Target, an archaeal acylphosphatase: MKRVHLFISGKVQGVYFRAFVKENAENMDVKGWVRNTDKGVEVLAEGTEENIEVLLKNCEEGSPTSLVENLEITEGKYTGEFNKFAILR

Starting design, a 90-residue minibinder: GELNINITFKSEKDAKEAKEIIENLLKGKDVDVDMDQNGDNYYVEVIAVEEEEVNEGKPYNPMTKKEVDKIVALMKKKYGVPVQVRESSQ

The predicted pose of the binder on its target:
């Protein structure tokens, strides 16, 4: 089990990116949240190492209409605090 | 699950107007209405959102299917644009 904190910049707001992240996370039983920030999109995610790696690749590729310019990753220790994947305000 | 929509416009004026119309129609709902641009396209996204801290006694209230259908019909009638509708898995 692994925990990652992502900061994603580029053309990533208003382009279905948050919903794309949530759909991918739910399909892989990855839990946590995604939200828009002033500078892009922020993700906090927990799951297996394998599924977190797939999520990271999907975030790098982006949704069809997005353009991911940068992806910052901070790894942390798994907490188990999440029971779903949510889009936060 | 939750319903989300995306709309593509060729006009910034239309996208901005649509964003305001949708915000007014969904006032008080648990959604974000966002706009962005890529090339000649202007995107409006309506997405279900949750609060980080949940207020007890305030129900989670994202878009209903009826509200989505109303927006789809209005965007088609007023702007002639299709609306992409997606439902999240539960």
């Amino acid at each position: 089990m692994k925990r990652v904190h992502l900061f994603i910049s580029g053309k990533v707001q208003g382009v279905y990116f948050r919903a794309f992240v949530k759909e991918n996370a739910e399909n892989m039983d990855v839990k946590g949240w995604v939200r828009n920030t002033d500078k892009g999109v922020e993700v906090l995610a927990e799951g297996t190492e394998e599924n977190i790696e797939v999520l990271l690749k999907n975030c790098e590729e982006g949704s069809p209409t997005s353009l991911v310019e940068n992806l910052e990753i901070t790894e942390g220790k798994y907490t188990g605090e999440f029971n779903k994947f949510a889009i936060l305000r | 699950g939750e319903l989300n929509i995306n709309i593509t416009f060729k006009s910034e004026k239309d996208a901005k107007e649509a964003k305001e119309i949708i915000e007014n129609l969904l006032k008080g709902k648990d959604v974000d209405v966002d706009m962005d641009q890529n090339g000649d396209n202007y995107y409006v996204e309506v997405i279900a959102v949750e609060e980080e801290e949940v207020n007890e006694g305030k129900p989670y209230n994202p878009m209903t299917k009826k509200e989505v259908d109303k927006i789809v019909a209005l965007m088609k009638k007023k702007y002639g644009v299709p609306v992409q509708v997606r439902e999240s898995s539960q």

The target site includes a loop from Q13 to Y16, a helix carrying R18, A19, K22, E23 and E26, a loop at T65 and S66, and the C-terminal stretch from K84 to R89. Target strands also contribute K11, R35 and N36.

Each step mutates the incumbent, the best design so far. Residues belong to the binder unless marked as the target's. All structures and outcomes are computed, by modelling each complex and assessing its interface, and none is measured.

## Step 1: D30Y and E52W

What happens when D30Y and E52W make two acidic loop residues aromatic?

Prediction: The pair is expected to hurt, so the starting design stays. D30 forms a salt bridge with target R89, while E52 pairs with target R35 and rests against target L88. Neutral rings cannot form these salt bridges, a possible cause, but the variant has no reliably modelled position on the target.

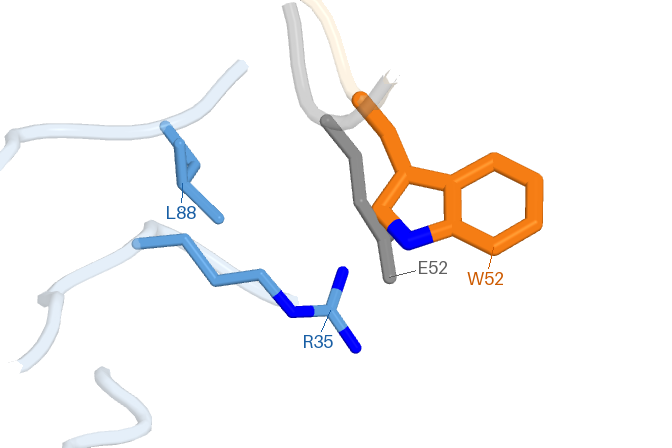
E52W beside target R35 and L88, with the old side chain gray, the new one orange and target residues blue. Dashes in these pictures mark polar contacts in a single prediction; the text goes by what most predictions agree on, which may be fewer bonds.

## Step 2: E50K

How does the loop take the charge reversal E50K?

Prediction: It is computed to be strongly unfavorable and is dropped. E50 makes a salt bridge with target K84 and backbone-to-backbone hydrogen bonds with target I87 and R89. The variant cannot be placed with confidence. Repulsion between the lysines may disturb that backbone pairing too.

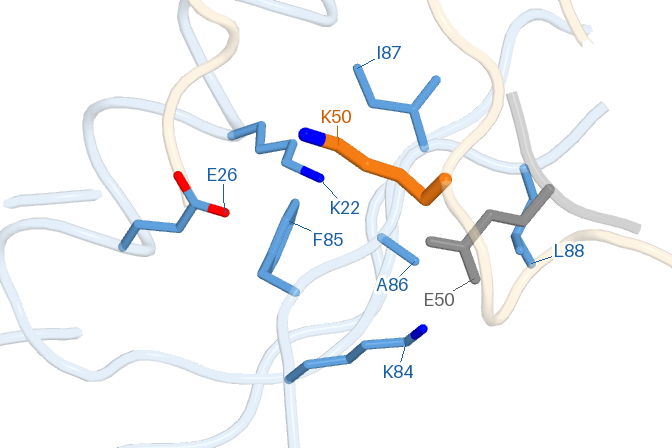
E50K, overlaid on the earlier pose, near target K84, I87 and L88.

## Step 3: N6F

What does N6F do on the first strand?

Prediction: This mutation is expected to help greatly, and it joins the incumbent. N6 lies against target Y16 alone, whereas F6 also reaches target V15 and T65. The ring probably buries nonpolar surface that suits a polar amide poorly. Elsewhere, the S89 backbone gains a hydrogen bond to target E26, and Q90 settles against target E26 and K84.

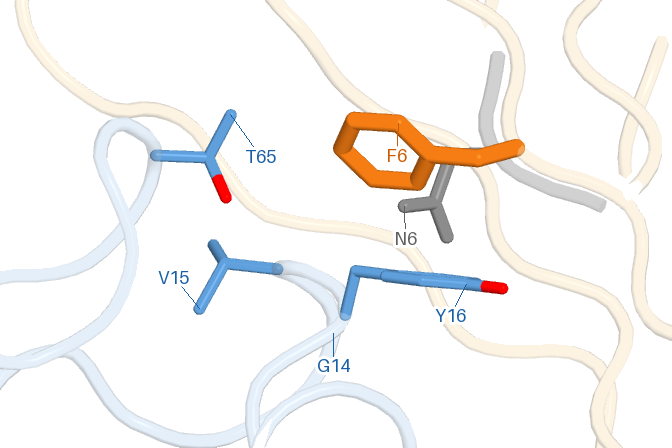
N6F with target V15, Y16 and T65.

## Step 4: D32W and I47V

What follows from combining D32W on the second strand with I47V on the third?

Prediction: Together they are computed to be very unfavorable, and neither is kept. D32 forms salt bridges with target R18 and R89, and I47 sits against target Y16 and I87. No dependable arrangement emerges for the variant. Lost charge, added bulk or reduced packing could each be responsible.

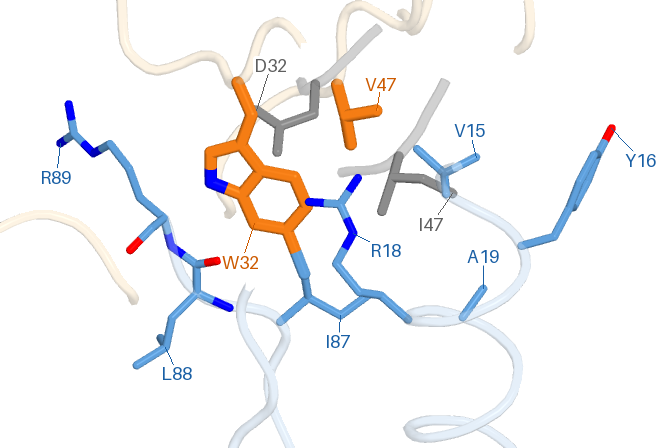
D32W and I47V among target Y16, R18, I87 and R89.

## Step 5: V46A

Does trimming a third-strand side chain with V46A matter?

Prediction: V46A is computed to be favorable and is carried forward with F6. Neither valine nor alanine makes lasting contact with the target, although N38 now leans on target K11. The contacts do not clearly explain the gain, which may be indirect.

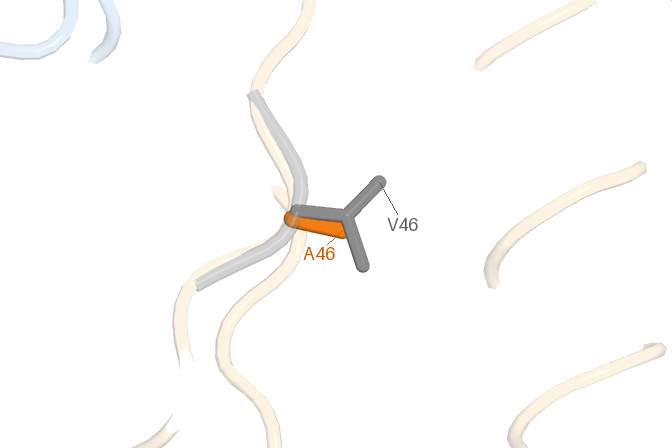
V46A, with no target residue near enough to draw.

## Step 6: I47T and S89F

How do I47T and, near the binder's end, S89F fare?

Prediction: They are expected to hurt badly, leaving the incumbent in place. T47 keeps contact with target I87 but exchanges target Y16 for R18. F89 rests on target E26 without the hydrogen bonds S89 makes. N4 also loses target Y16, and D36 loses target G14. Poorer nonpolar packing and missing hydrogen bonds are both plausible costs.

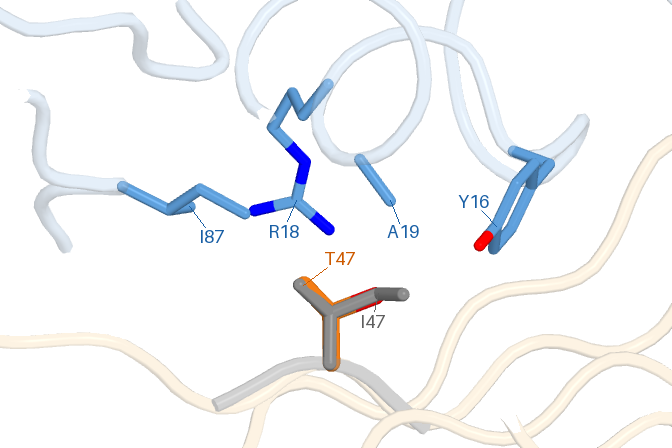
I47T with target Y16, R18, A19 and I87.

## Step 7: E50I and S88R

What is the effect of E50I alongside S88R on the fourth strand?

Prediction: The combination is computed to be highly unfavorable and is discarded. Isoleucine cannot replace E50's salt bridge with target K84, while S88 only grazes target K22 and E26 before mutation. The variant's placement is uncertain. Step 2 makes position 50 a suspect, without clearing S88R.

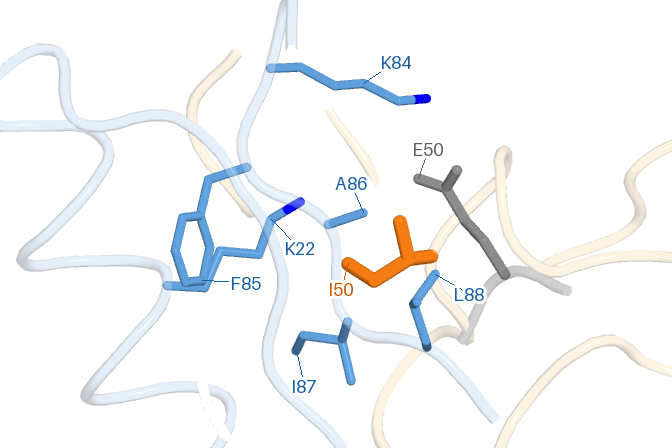
E50I, overlaid on the earlier pose, near target K84, I87 and L88.

## Step 8: M35F and I47E

What comes of M35F on the second strand together with I47E?

Prediction: The two are expected to hurt considerably and are set aside. Position 35 only brushes target G14 either way. E47 trades packing against target Y16 and I87 for a salt bridge with target R18 and contact with target A19. N4, D32 and N38 lose packing, though D36 gains some. The new salt bridge apparently does not cover the pair's costs.

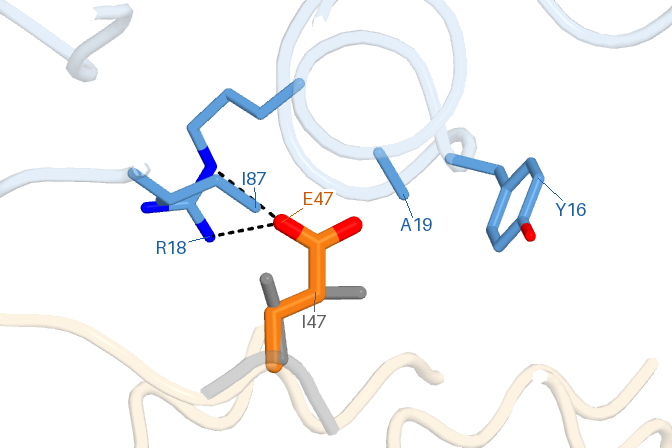
I47E with target Y16, R18, A19 and I87.

## Step 9: D34H

How does the second strand respond to D34H?

Prediction: This single mutation is computed to be strongly unfavorable, so D34 stays. The aspartate forms a salt bridge with target R18, and the histidine variant yields no trustworthy complex. Histidine is larger and mostly neutral, suggesting that a compact negative charge matters here.

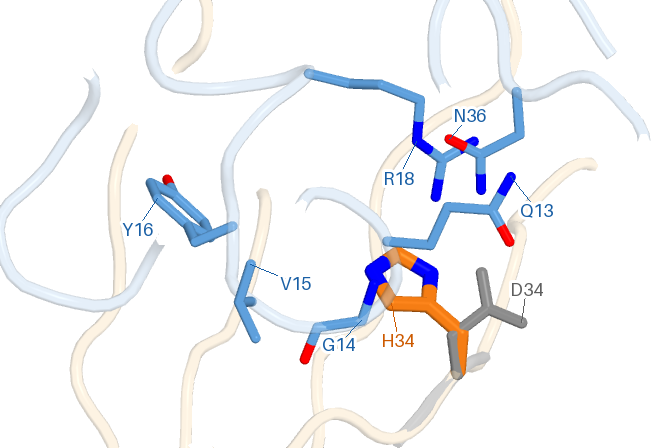
D34H, overlaid on the earlier pose, near target R18 and N36.

## Step 10: D30Y

What does D30Y do alone?

Prediction: It is expected to hurt and is not kept. The salt bridge with target R89 gives way to a glancing contact, which probably explains the cost. D30Y may therefore have contributed in step 1, though the incumbent has since changed.

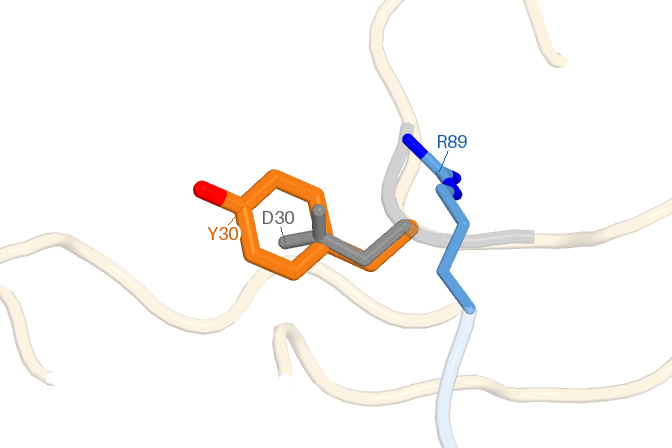
D30Y beside target R89.

## Step 11: F6L and A48Y

What happens when F6L removes a ring and A48Y adds one on the third strand?

Prediction: The pair is expected to help, and both mutations enter the incumbent alongside A46. L6 keeps target Y16 but gives up target V15 and T65. A48 skims target I87, and Y48 only skims target K22 and I87.

Elsewhere, N38 gains a hydrogen bond to the target S66 backbone, E45 meets target Y16, and I47 meets target R18. The salt bridges of E2 and D30 disappear, as does E45's hydrogen bond to target G14. The benefit may come from this wider adjustment, and neither mutation can be credited alone.

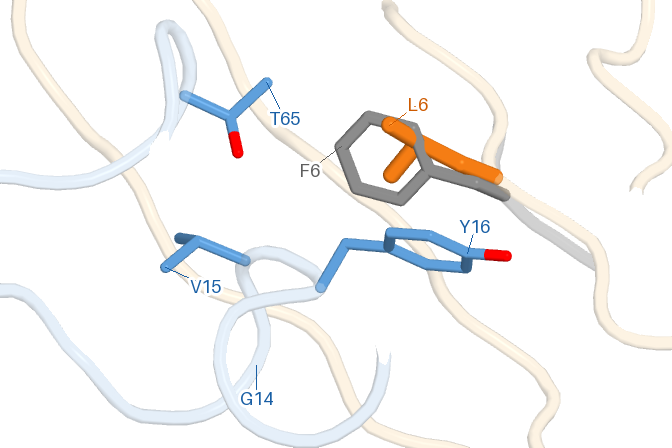
F6L with target V15, Y16 and T65.

## Step 12: I47M

How does I47M, with its longer, flexible side chain, compare?

Prediction: Methionine is computed to be very unfavorable, and I47 remains. M47 retains target Y16, R18 and I87 and adds target A19. N4 and L6 gain hydrogen bonds and D30 regains its salt bridge, but D36 and E51 lose packing and E52 loses its salt bridge. These mixed changes leave the cause unclear, though isoleucine's branched shape may fit better.

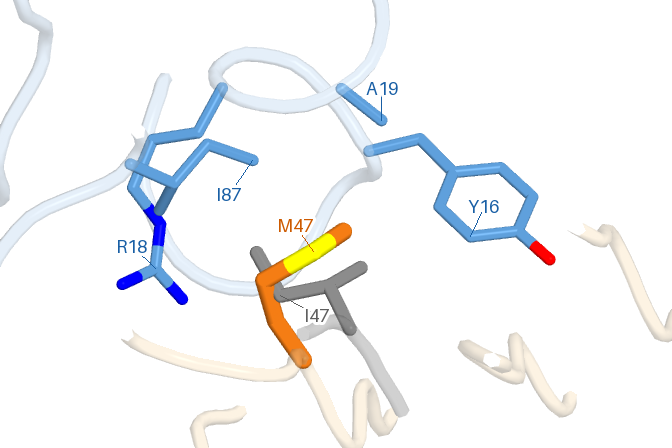
I47M with target Y16, R18, A19 and I87.

## Step 13: N38L

What if N38L makes a second-strand position nonpolar?

Prediction: The effect is computed to be about neutral, and the incumbent stands. N38 touches target K11 and hydrogen-bonds to the backbone of target T65 and S66. L38 packs against all three, while D36 gains a salt bridge with target K11. These gains may offset the lost hydrogen bonds.

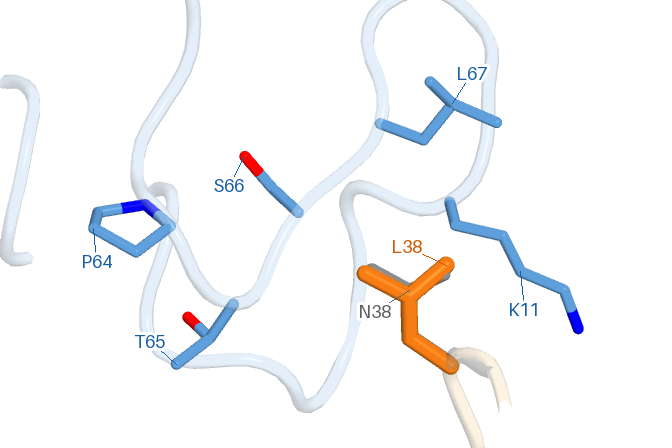
N38L with target K11, T65 and S66.

## Step 14: D36H

What does D36H bring to the same strand?

Prediction: It is expected to hurt severely and is rejected. D36 lies against target G14, while H36 spreads across target K11, Q13, G14 and V15. D34 and E45 gain hydrogen bonds, but D32 loses its salt bridge with target R89, N38 its bond to target S66, and E45 its packing against target Y16. The larger ring may push neighboring contacts out of alignment.

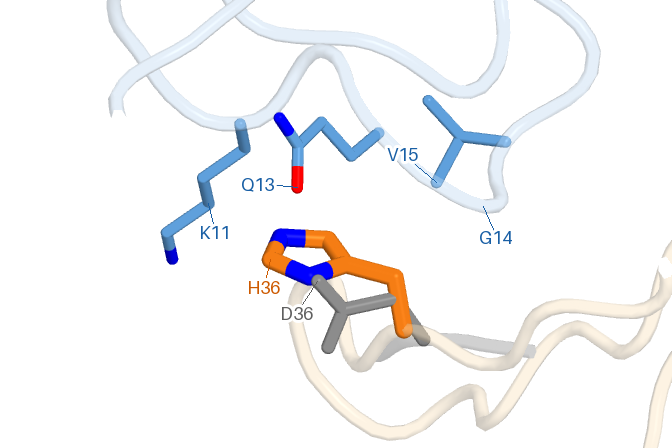
D36H with target K11, Q13, G14 and V15.

## Step 15: E52A

How does shortening a loop glutamate with E52A play out?

Prediction: Little change is expected, so E52 is retained. Its salt bridge with target R35 vanishes, and alanine scarcely reaches target L88. That charge pair seems to contribute little, perhaps because water competes for both partners.

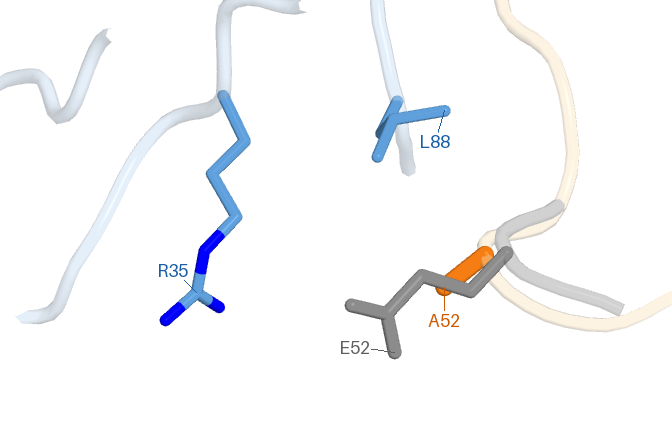
E52A beside target R35 and L88.

## Step 16: D36N and E50T

What results when D36N and E50T turn two acids into neutral polar residues?

Prediction: The pair is computed to be strongly unfavorable, and the incumbent is unchanged. D36 contacts target G14 and E50 pairs with target K84, but the variant's contacts cannot be reliably modelled. Losing E50's charge fits the earlier results, although D36N may also contribute.

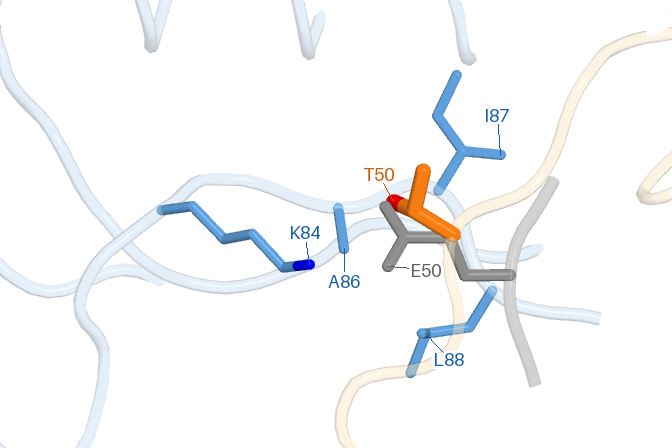
E50T near target K84, I87 and L88.

## The resulting design

The overall best design: GELNILITFKSEKDAKEAKEIIENLLKGKDVDVDMDQNGDNYYVEAIYVEEEEVNEGKPYNPMTKKEVDKIVALMKKKYGVPVQVRESSQ

It carries N6L, V46A and A48Y relative to the start. It is computed to be far more favorable, with a confidently predicted interface.

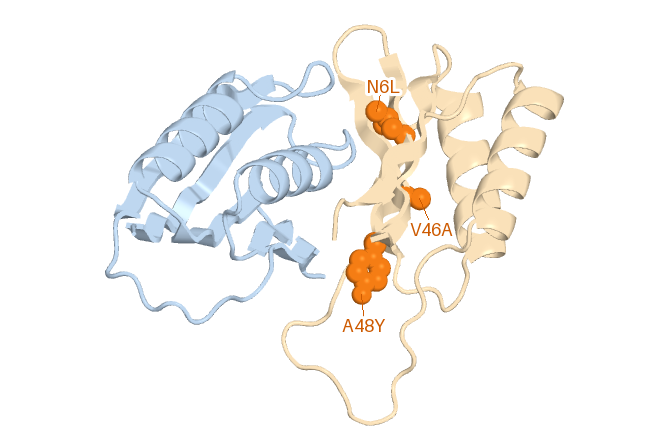
The final complex, with the target pale blue, the binder pale orange and the side chains that differ from the start as orange spheres.

## What this target wants

The predictions favor acidic side chains facing target R18, K84 and R89. Single mutations support D34 and E50 most strongly, with E50 also pairing its backbone with the target's C-terminal stretch. D32 bridges both arginines but is tested only in a double mutation. D30 appears useful while its salt bridge exists, whereas E52's charge looks dispensable.

Around target Y16, they favor hydrophobic packing: phenylalanine at position 6, or leucine when accompanied by Y48, and isoleucine at 47, which also reaches target I87. Y43, E45 and R86 contact this region too, but are untested. Aspartate is preferred to histidine at 36, beside target G14, and alanine to valine at 46. Position 38 accepts asparagine or leucine.

The predictions argue against removing the central negative charges, adding a ring at 36, or replacing I47, even with methionine. Touching more target residues does not by itself improve predicted binding.